The target was the HPt domain-containing protein from a Turicibacter species: MMENFSLKLHINSIVVEQLPQLIESNMDEAIRTVHTIKGLAGQLGADELYEYSRELETALKEDEAHEDILSIFMEEFMEVMDELARIEGWKIG

The starting design was a 92-residue minibinder: SEEAEREFREAAKRAADSFIEFLREHGLGDAIEQAEHVRSLAESQPRIAAMSVLNAYKYVMHLARDDPEVFEEALRRYEESYRAYEPYLRSQ

Structure prediction before any mutation:
């Protein structure tokens, strides 16, 4: 289960990093990205990331203020990535 | 220019396709769905797609640090992709 989740998140990490830009230039792709992260968080059992993803996705779809939830989402995404990297790196040996 | 943009989009598409092929060949196929999402960005967001592929190869090389065959193939494809993008990434 965990072997490929960190890879899946890393494949998305640049897109997540660029979400502020993407929200301004292509909202549909921003929403699709957040939806993808929500799905991964659900599969992983990363409950906080899942909830922040859901809240952000809703805010973007409703054209609501999103700066605070976007910041929280991006921070939690990076925390989950860091946690998985530690687990996977230590279990490989 | 318009032709340079078209060339960049095509390079981003080819590199994403190469990454998908790499994932399939090395038993990482359950990540193909995410790679295909990145591939789908290559037309509208070629810079994001290109950087995502490069970043993913770096992480694969980290994972495969004790597997020379996988590591070296990932490095080779990383370098191929970087060379194809470099002119367009450096344009600031």
């Amino acid at each position: 289960m965990m072997e490929n989740f960190s890879l899946k998140l890393h494949i998305n990490s640049i897109v997540v990093e660029q979400l502020p830009q993407l929200i301004e230039s292509n909202m549909d792709e921003a929403i699709r990205t957040v939806h993808t992260i929500k799905g991964l968080a659900g599969q992983l059992g990363a409950d906080e990331l899942y909830e922040y993803s859901r809240e952000l996705e809703t805010a973007l779809k409703e054209d609501e203020a999103h700066e605070d939830i976007l910041s929280i989402f991006m921070e939690e995404f990076m925390e989950v990535m860091d946690e998985l990297a530690r687990i996977e790196g230590w279990k490989i040996g | 220019s318009e032709e340079a943009e078209r060339e960049f989009r095509e390079a981003a598409k080819r590199a994403a396709d190469s990454f998908i092929e790499f994932l399939r060949e090395h038993g990482l196929g359950d990540a193909i769905e995410q790679a295909e999402h990145v591939r789908s960005l290559a037309e509208s967001q070629p810079r994001i797609a290109a950087m995502s592929v490069l970043n993913a190869y770096k992480y694969v090389m980290h994972l495969a640090r004790d597997d020379p065959e996988v590591f070296e193939e990932a490095l080779r494809r990383y370098e191929e992709s970087y060379r194809a993008y470099e002119p367009y990434l450096r344009s600031q």

The site was mostly helical. A nonpolar strip of target residues, Leu7, Ile11, Ile14 and Val15, ran between polar ones such as Ser6, Lys8, His10, Asn12, Glu29 and Arg32, and the binder covered it mainly with its second and third helices. Nothing here was made or tested in a lab, so all structures and binding effects are predictions. Each candidate was built on the best design so far, the incumbent, and compared with it.

The first candidate carried Y59F and was predicted to bind about as tightly as the incumbent. Tyr59, on the binder's third helix, had hydrogen-bonded to target Ser6 and Glu88 while lying against Ser6, Leu7 and His10. Phenylalanine gave up the bonds, kept the packing and added target Trp90, which suggested that the hydroxyl was dispensable. The mutation was not kept.

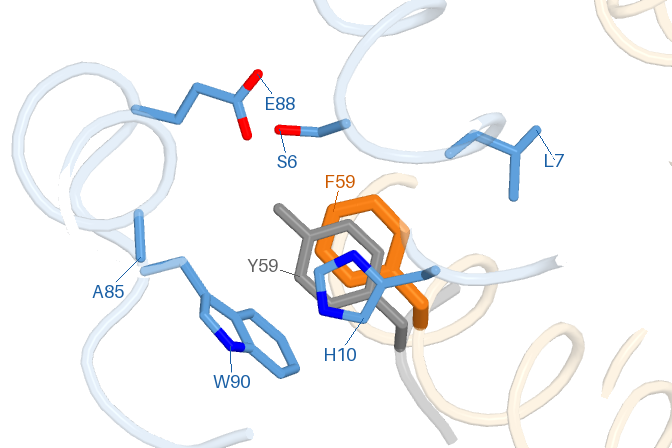
Y59F beside target Ser6, Leu7, His10, Glu88 and Trp90, with the old side chain in gray, the new one in orange and target residues in blue. Each close-up shows one of several predicted models, with close polar atoms joined by dashes; the text goes by what most predictions agree on, which may be fewer bonds.

Introducing L23A into the first helix sharply lowered predicted affinity. Leu23 had only grazed target Leu7, and alanine made no lasting contact, while binder Ala56 lost its packing against target Ile11. So little direct contact hardly explained the drop; the leucine may have been supporting the binder's own fold.

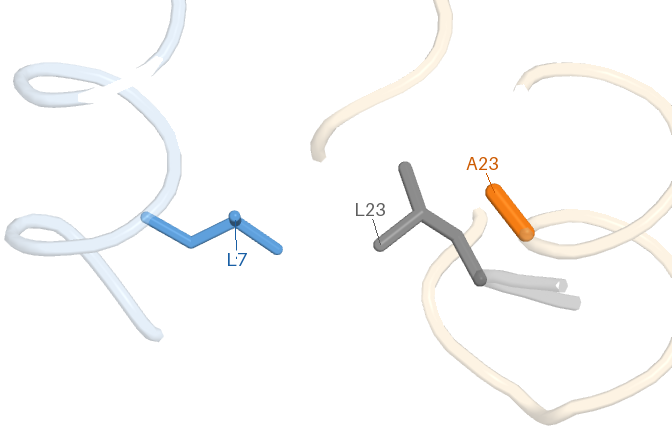
L23A shown with target Leu7.

The affinity computed for S52Y trailed the incumbent's by a wide margin. Ser52, on the third helix, had sat just within reach of target Ile11, Ile14 and Val15. With tyrosine there, the binder could not be placed reliably on the target. There were thus no new contacts to read, but the ring was probably too large for the gap.

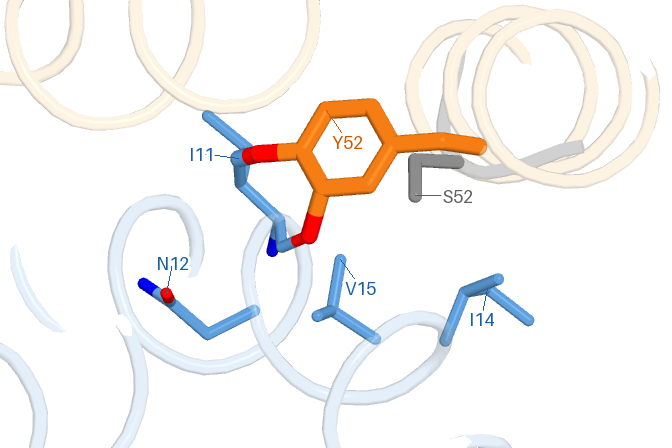
S52Y shown with target Ile11, Asn12, Ile14 and Val15.

Next came Q34D, on the second helix, and the result was a tighter predicted binder. Gln34 had rested against target Lys8, Ile11 and Leu40. Aspartate let go of Leu40, kept the other packing, and formed a salt bridge with Lys8 and a hydrogen bond to target Asn12. The backbone of binder Asp30 also bonded to Lys8. A short, negative side chain apparently suited the positive lysine and its amide neighbor, and this candidate became the incumbent.

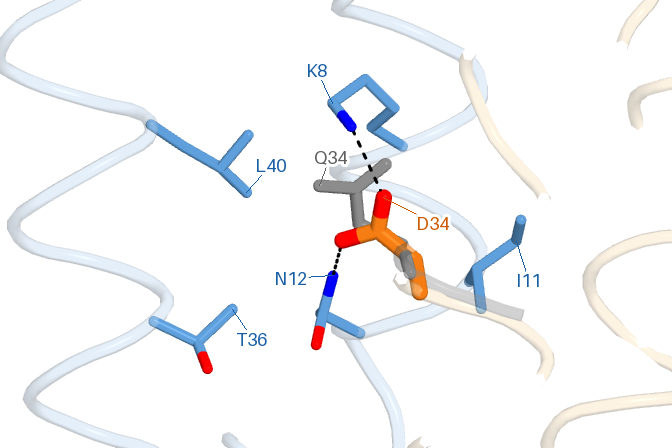
Q34D among target Lys8, Ile11, Asn12, Thr36 and Leu40.

Introducing H37R and N55H together raised predicted affinity. On the second helix, His37 had simply leaned on target Arg32. The longer, positively charged arginine kept that contact, hydrogen-bonded to target Asn12 and Thr33, and made a salt bridge with Glu29.

On the third helix, Asn55 had bonded to target Ser13 and the backbone of His10 while touching Ile14. Histidine still engaged these residues and also packed against His10, and binder Ser52 settled onto Ile14. Either mutation could have produced the gain, and both were carried forward in the new incumbent.

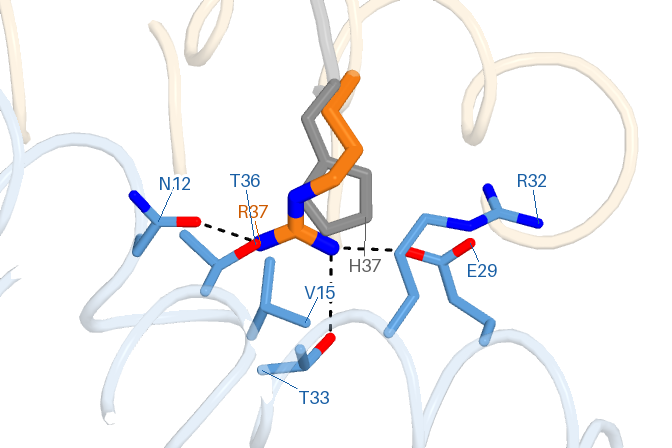
H37R among target Asn12, Val15, Glu29, Arg32, Thr33 and Thr36.

The affinity modelled for D34W fell far short of the incumbent's. Tryptophan spread across target Lys8, Ile11, Thr36 and Leu40, but gave up the aspartate's salt bridge to Lys8 and its bond to Asn12. Binder Asp30, Leu41 and Ser52 also lost their holds on target Lys8, Val15 and Ile14, respectively. Extra surface seemed a poor trade for the charge pair, and the bulk may have disturbed the fit nearby.

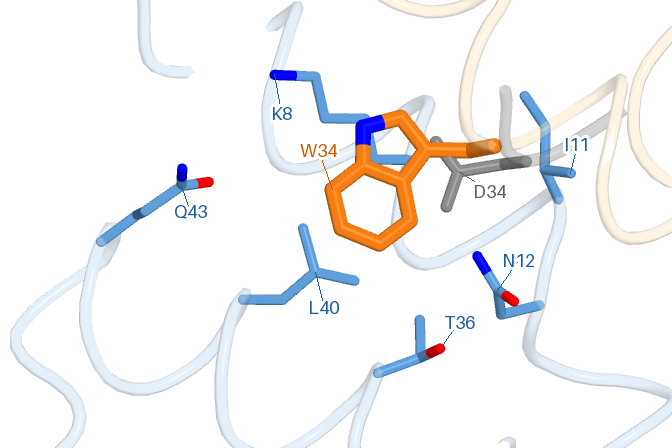
D34W shown with target Lys8, Ile11, Asn12, Thr36, Leu40 and Gln43.

With M51N, the binder was expected to hold the target about as well as the incumbent did. Met51, on the third helix, had packed against target Ile14, which the shorter, polar asparagine only brushed. That contact evidently contributed little, and with nothing gained, Met51 stayed.

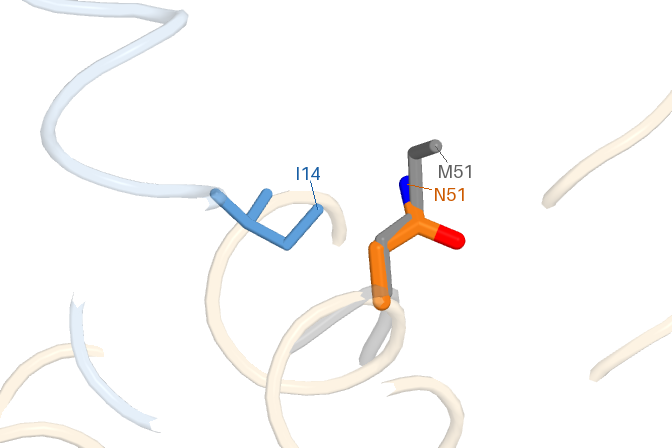
M51N next to target Ile14.

Introducing A16L and V60Q cut predicted affinity severely. Position 16, on the first helix, had no stable contact with the target as either alanine or leucine. On the third helix, Val60 had packed against target Leu7, whereas glutamine scarcely reached it. Binder Gln45 also came off target Leu22, and Ser52 off Ile14. An amide may have been a poor partner for Leu7, or the added leucine may have crowded the binder's fold; the pair could not separate these explanations.

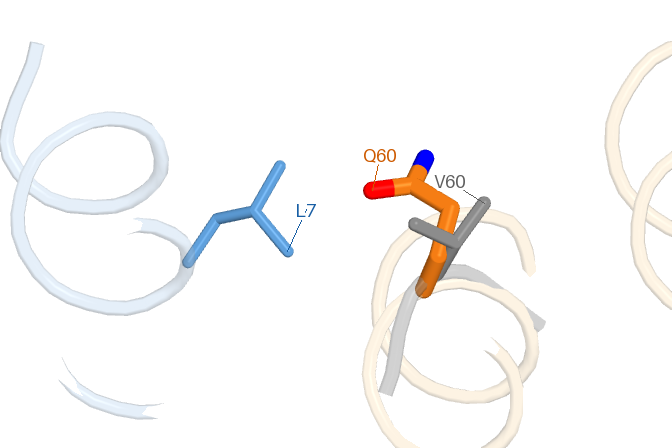
V60Q next to target Leu7.

The affinity predicted for M51N combined with A56I was far below the incumbent's. Asn51 again made only glancing contact with target Ile14. Position 56, also on the third helix, packed against target Ile11 both before and after, but binder Asp34 lost its salt bridge to Lys8 and Val60 lost Leu7. Since M51N alone had been neutral, A56I was the likely cause. Its branched side chain may have wedged the surfaces apart where alanine had let them close.

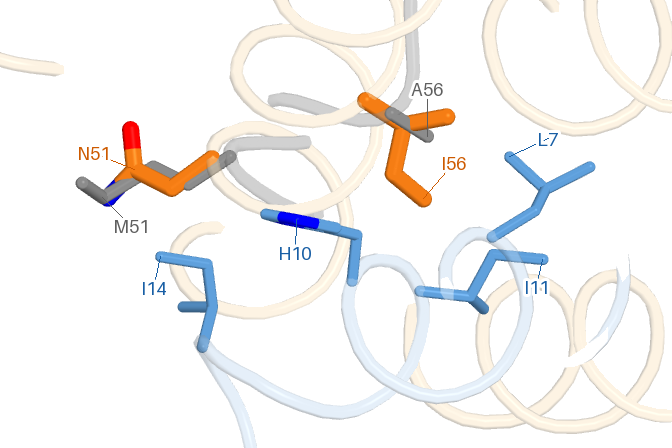
A56I and M51N with target Leu7, His10, Ile11 and Ile14.

The following candidate paired S52A with Y59F and was a looser binder in the model. Alanine touched target Ile14 as serine had. Phe59 kept the tyrosine's packing on target Ser6, Leu7, His10, Glu88 and Trp90 but lost its hydrogen bond to Glu88. The earlier neutral result for Y59F cast suspicion on S52A, although that test had used a different incumbent, and the contacts at position 52 offered no explanation.

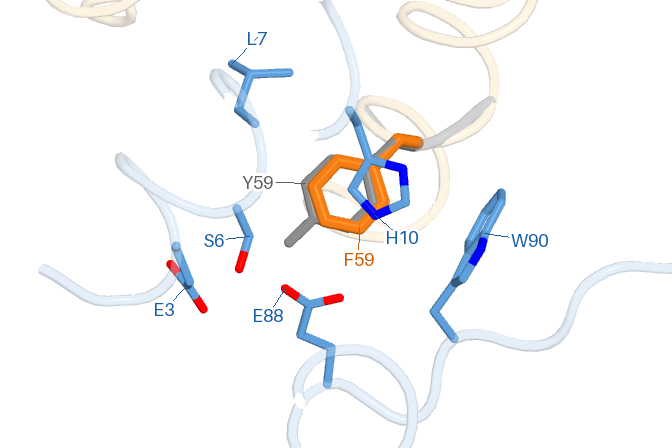
Y59F among target Glu3, Ser6, Leu7, His10, Glu88 and Trp90.

Introducing I48L into the third helix left predicted affinity about where it was. Ile48 had packed against target Val15 and Gln18, and leucine kept only Gln18. Binder Leu41, Gln45 and Ser52 also slipped off target Val15, Leu22 and Ile14, respectively. This end of the interface seemed to tolerate some rearrangement, and the incumbent stood.

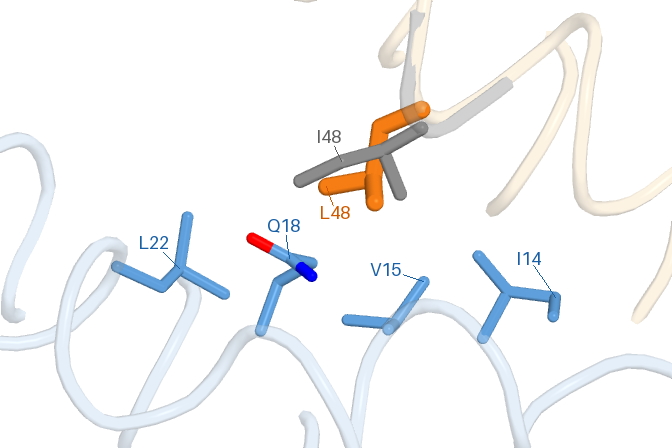
I48L shown with target Ile14, Val15, Gln18 and Leu22.

The computed affinity of L41N with Y59Q trailed that of the incumbent. Leu41, on the second helix, had lain against target Val15 and Glu29; asparagine replaced that packing with a hydrogen bond to Glu29. Gln59 bonded to target Ser6 and His10 and still touched Leu7, but no longer reached Glu88 or Trp90. Binder Arg37 picked up target Thr36 while losing its links to Asn12 and Glu29, and binder Leu28 left Leu7. The new hydrogen bonds apparently did not repay these losses, though neither mutation could be blamed alone.

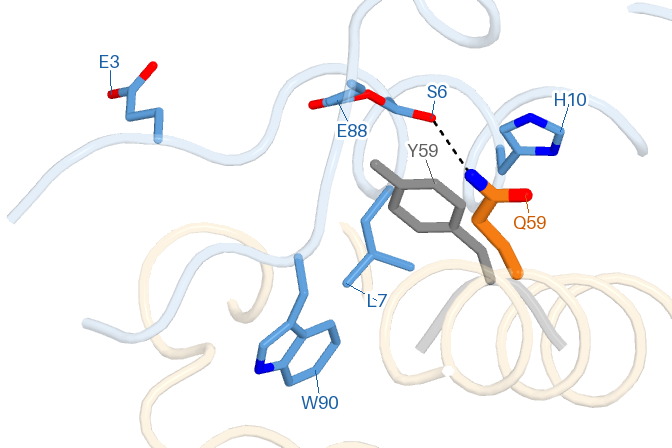
Y59Q among target Glu3, Ser6, Leu7, His10, Glu88 and Trp90.

Then L63I was evaluated, and its predicted binding was about as tight as the incumbent's. Leu63, on the third helix, had touched target Glu3 at the edge of the site. Isoleucine made no persistent contact, and binder Val60 lost target Leu7. Neither contact appeared essential, and Leu63 was retained.

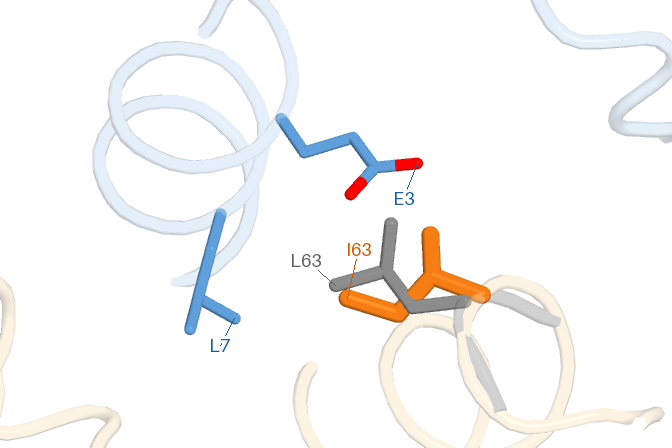
L63I shown with target Glu3 and Leu7.

Introducing F19K lowered the modelled affinity. Phe19 had reached from the first helix to pack against target Ile11, which lysine only skimmed. Binder Ser52 gained a hydrogen bond to the Ile11 backbone, while His55 lost its bond to target Ser13. A charged side chain was probably a poor replacement for an aromatic ring over this nonpolar spot.

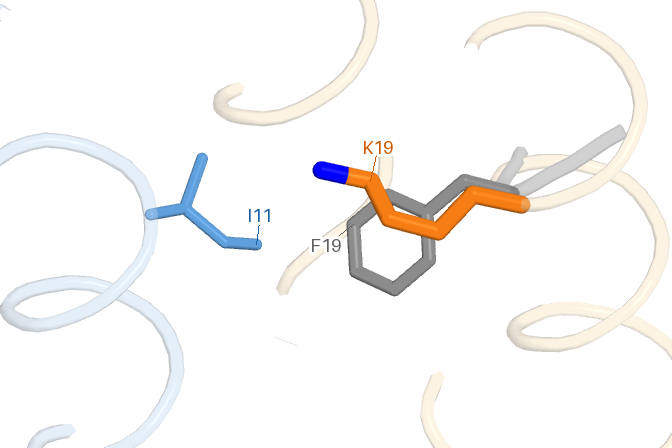
F19K next to target Ile11.

The affinity expected from R37Q together with Y59V was lower than the incumbent's. Gln37 stayed against target Arg32 and bonded to Thr36, but lost the arginine's links to Asn12, Thr33 and Glu29. Val59 kept target Leu7, His10 and Trp90 and dropped Ser6 and Glu88. Nearby, binder His62 lost a hydrogen bond to the Glu88 backbone, and Leu63 came off Glu3. Both side chains had been shortened, and either could have accounted for the decline.

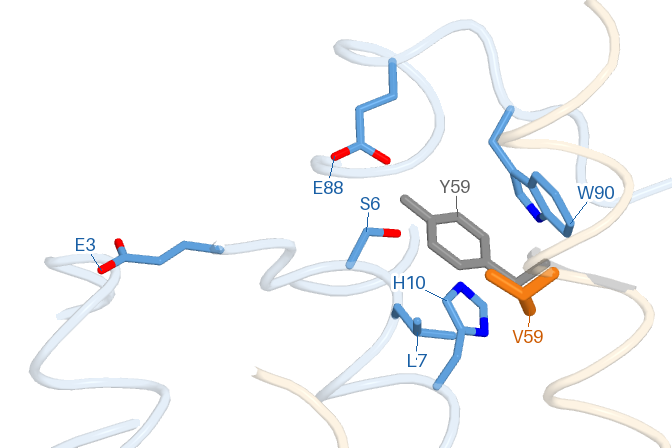
Y59V among target Glu3, Ser6, Leu7, His10, Glu88 and Trp90.

With D30M and R37M, both on the second helix, the binder was predicted to be about as tight as the incumbent. Met30 kept the backbone hydrogen bond to target Lys8 and added packing against Asn4. Met37 gave up the arginine's polar links and lay against target Val15 and Arg32, while binder Val60 lost Leu7. New packing may have offset the lost bonds, so arginine did not look indispensable. Neither mutation was adopted.

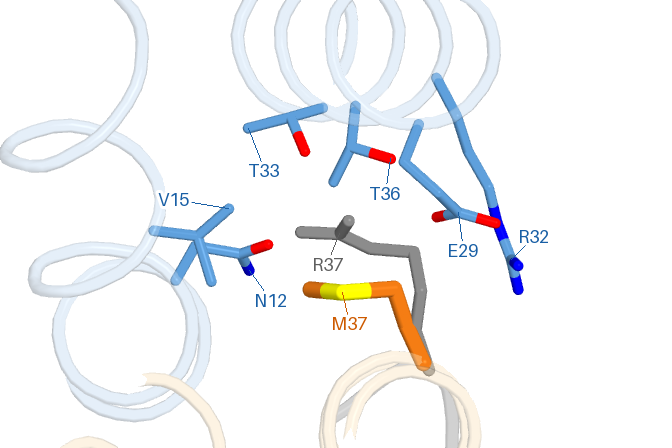
R37M among target Asn12, Val15, Glu29, Arg32, Thr33 and Thr36.

The best design overall carried Q34D, H37R and N55H, and was predicted to bind far better than the start: SEEAEREFREAAKRAADSFIEFLREHGLGDAIEDAERVRSLAESQPRIAAMSVLHAYKYVMHLARDDPEVFEEALRRYEESYRAYEPYLRSQ

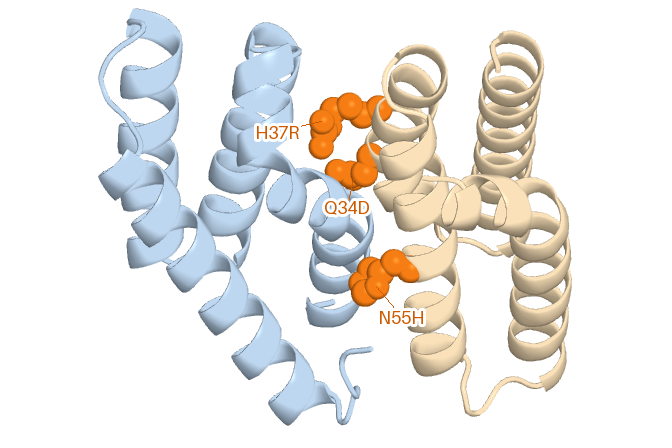
The final complex, with the target in pale blue, the binder in pale orange and the side chains that differ from the start as orange spheres.

The predictions favored a binder that fitted closely over the target's nonpolar strip and paired with the polar residues alongside. The clearest preference was for aspartate at binder position 34, facing target Lys8 and Asn12. Arg37, reaching target Glu29, Asn12 and Thr33, and His55, against target His10 and Ser13, were favored as a pair, although methionine served at 37 when accompanied by Met30.

Over the strip, the models favored Phe19 against target Ile11 and small residues at binder positions 52 and 56, best left as serine and alanine. Leu23 mattered despite its minimal contact. An aromatic ring looked safest at 59, beside target Leu7 and His10, though the smaller replacements were only tried alongside other mutations. Positions 48, 51 and 63 each tolerated the substitution tried there. The changes to avoid were bulk at 34, 52 and probably 56, a positive charge at 19, and truncation at 23.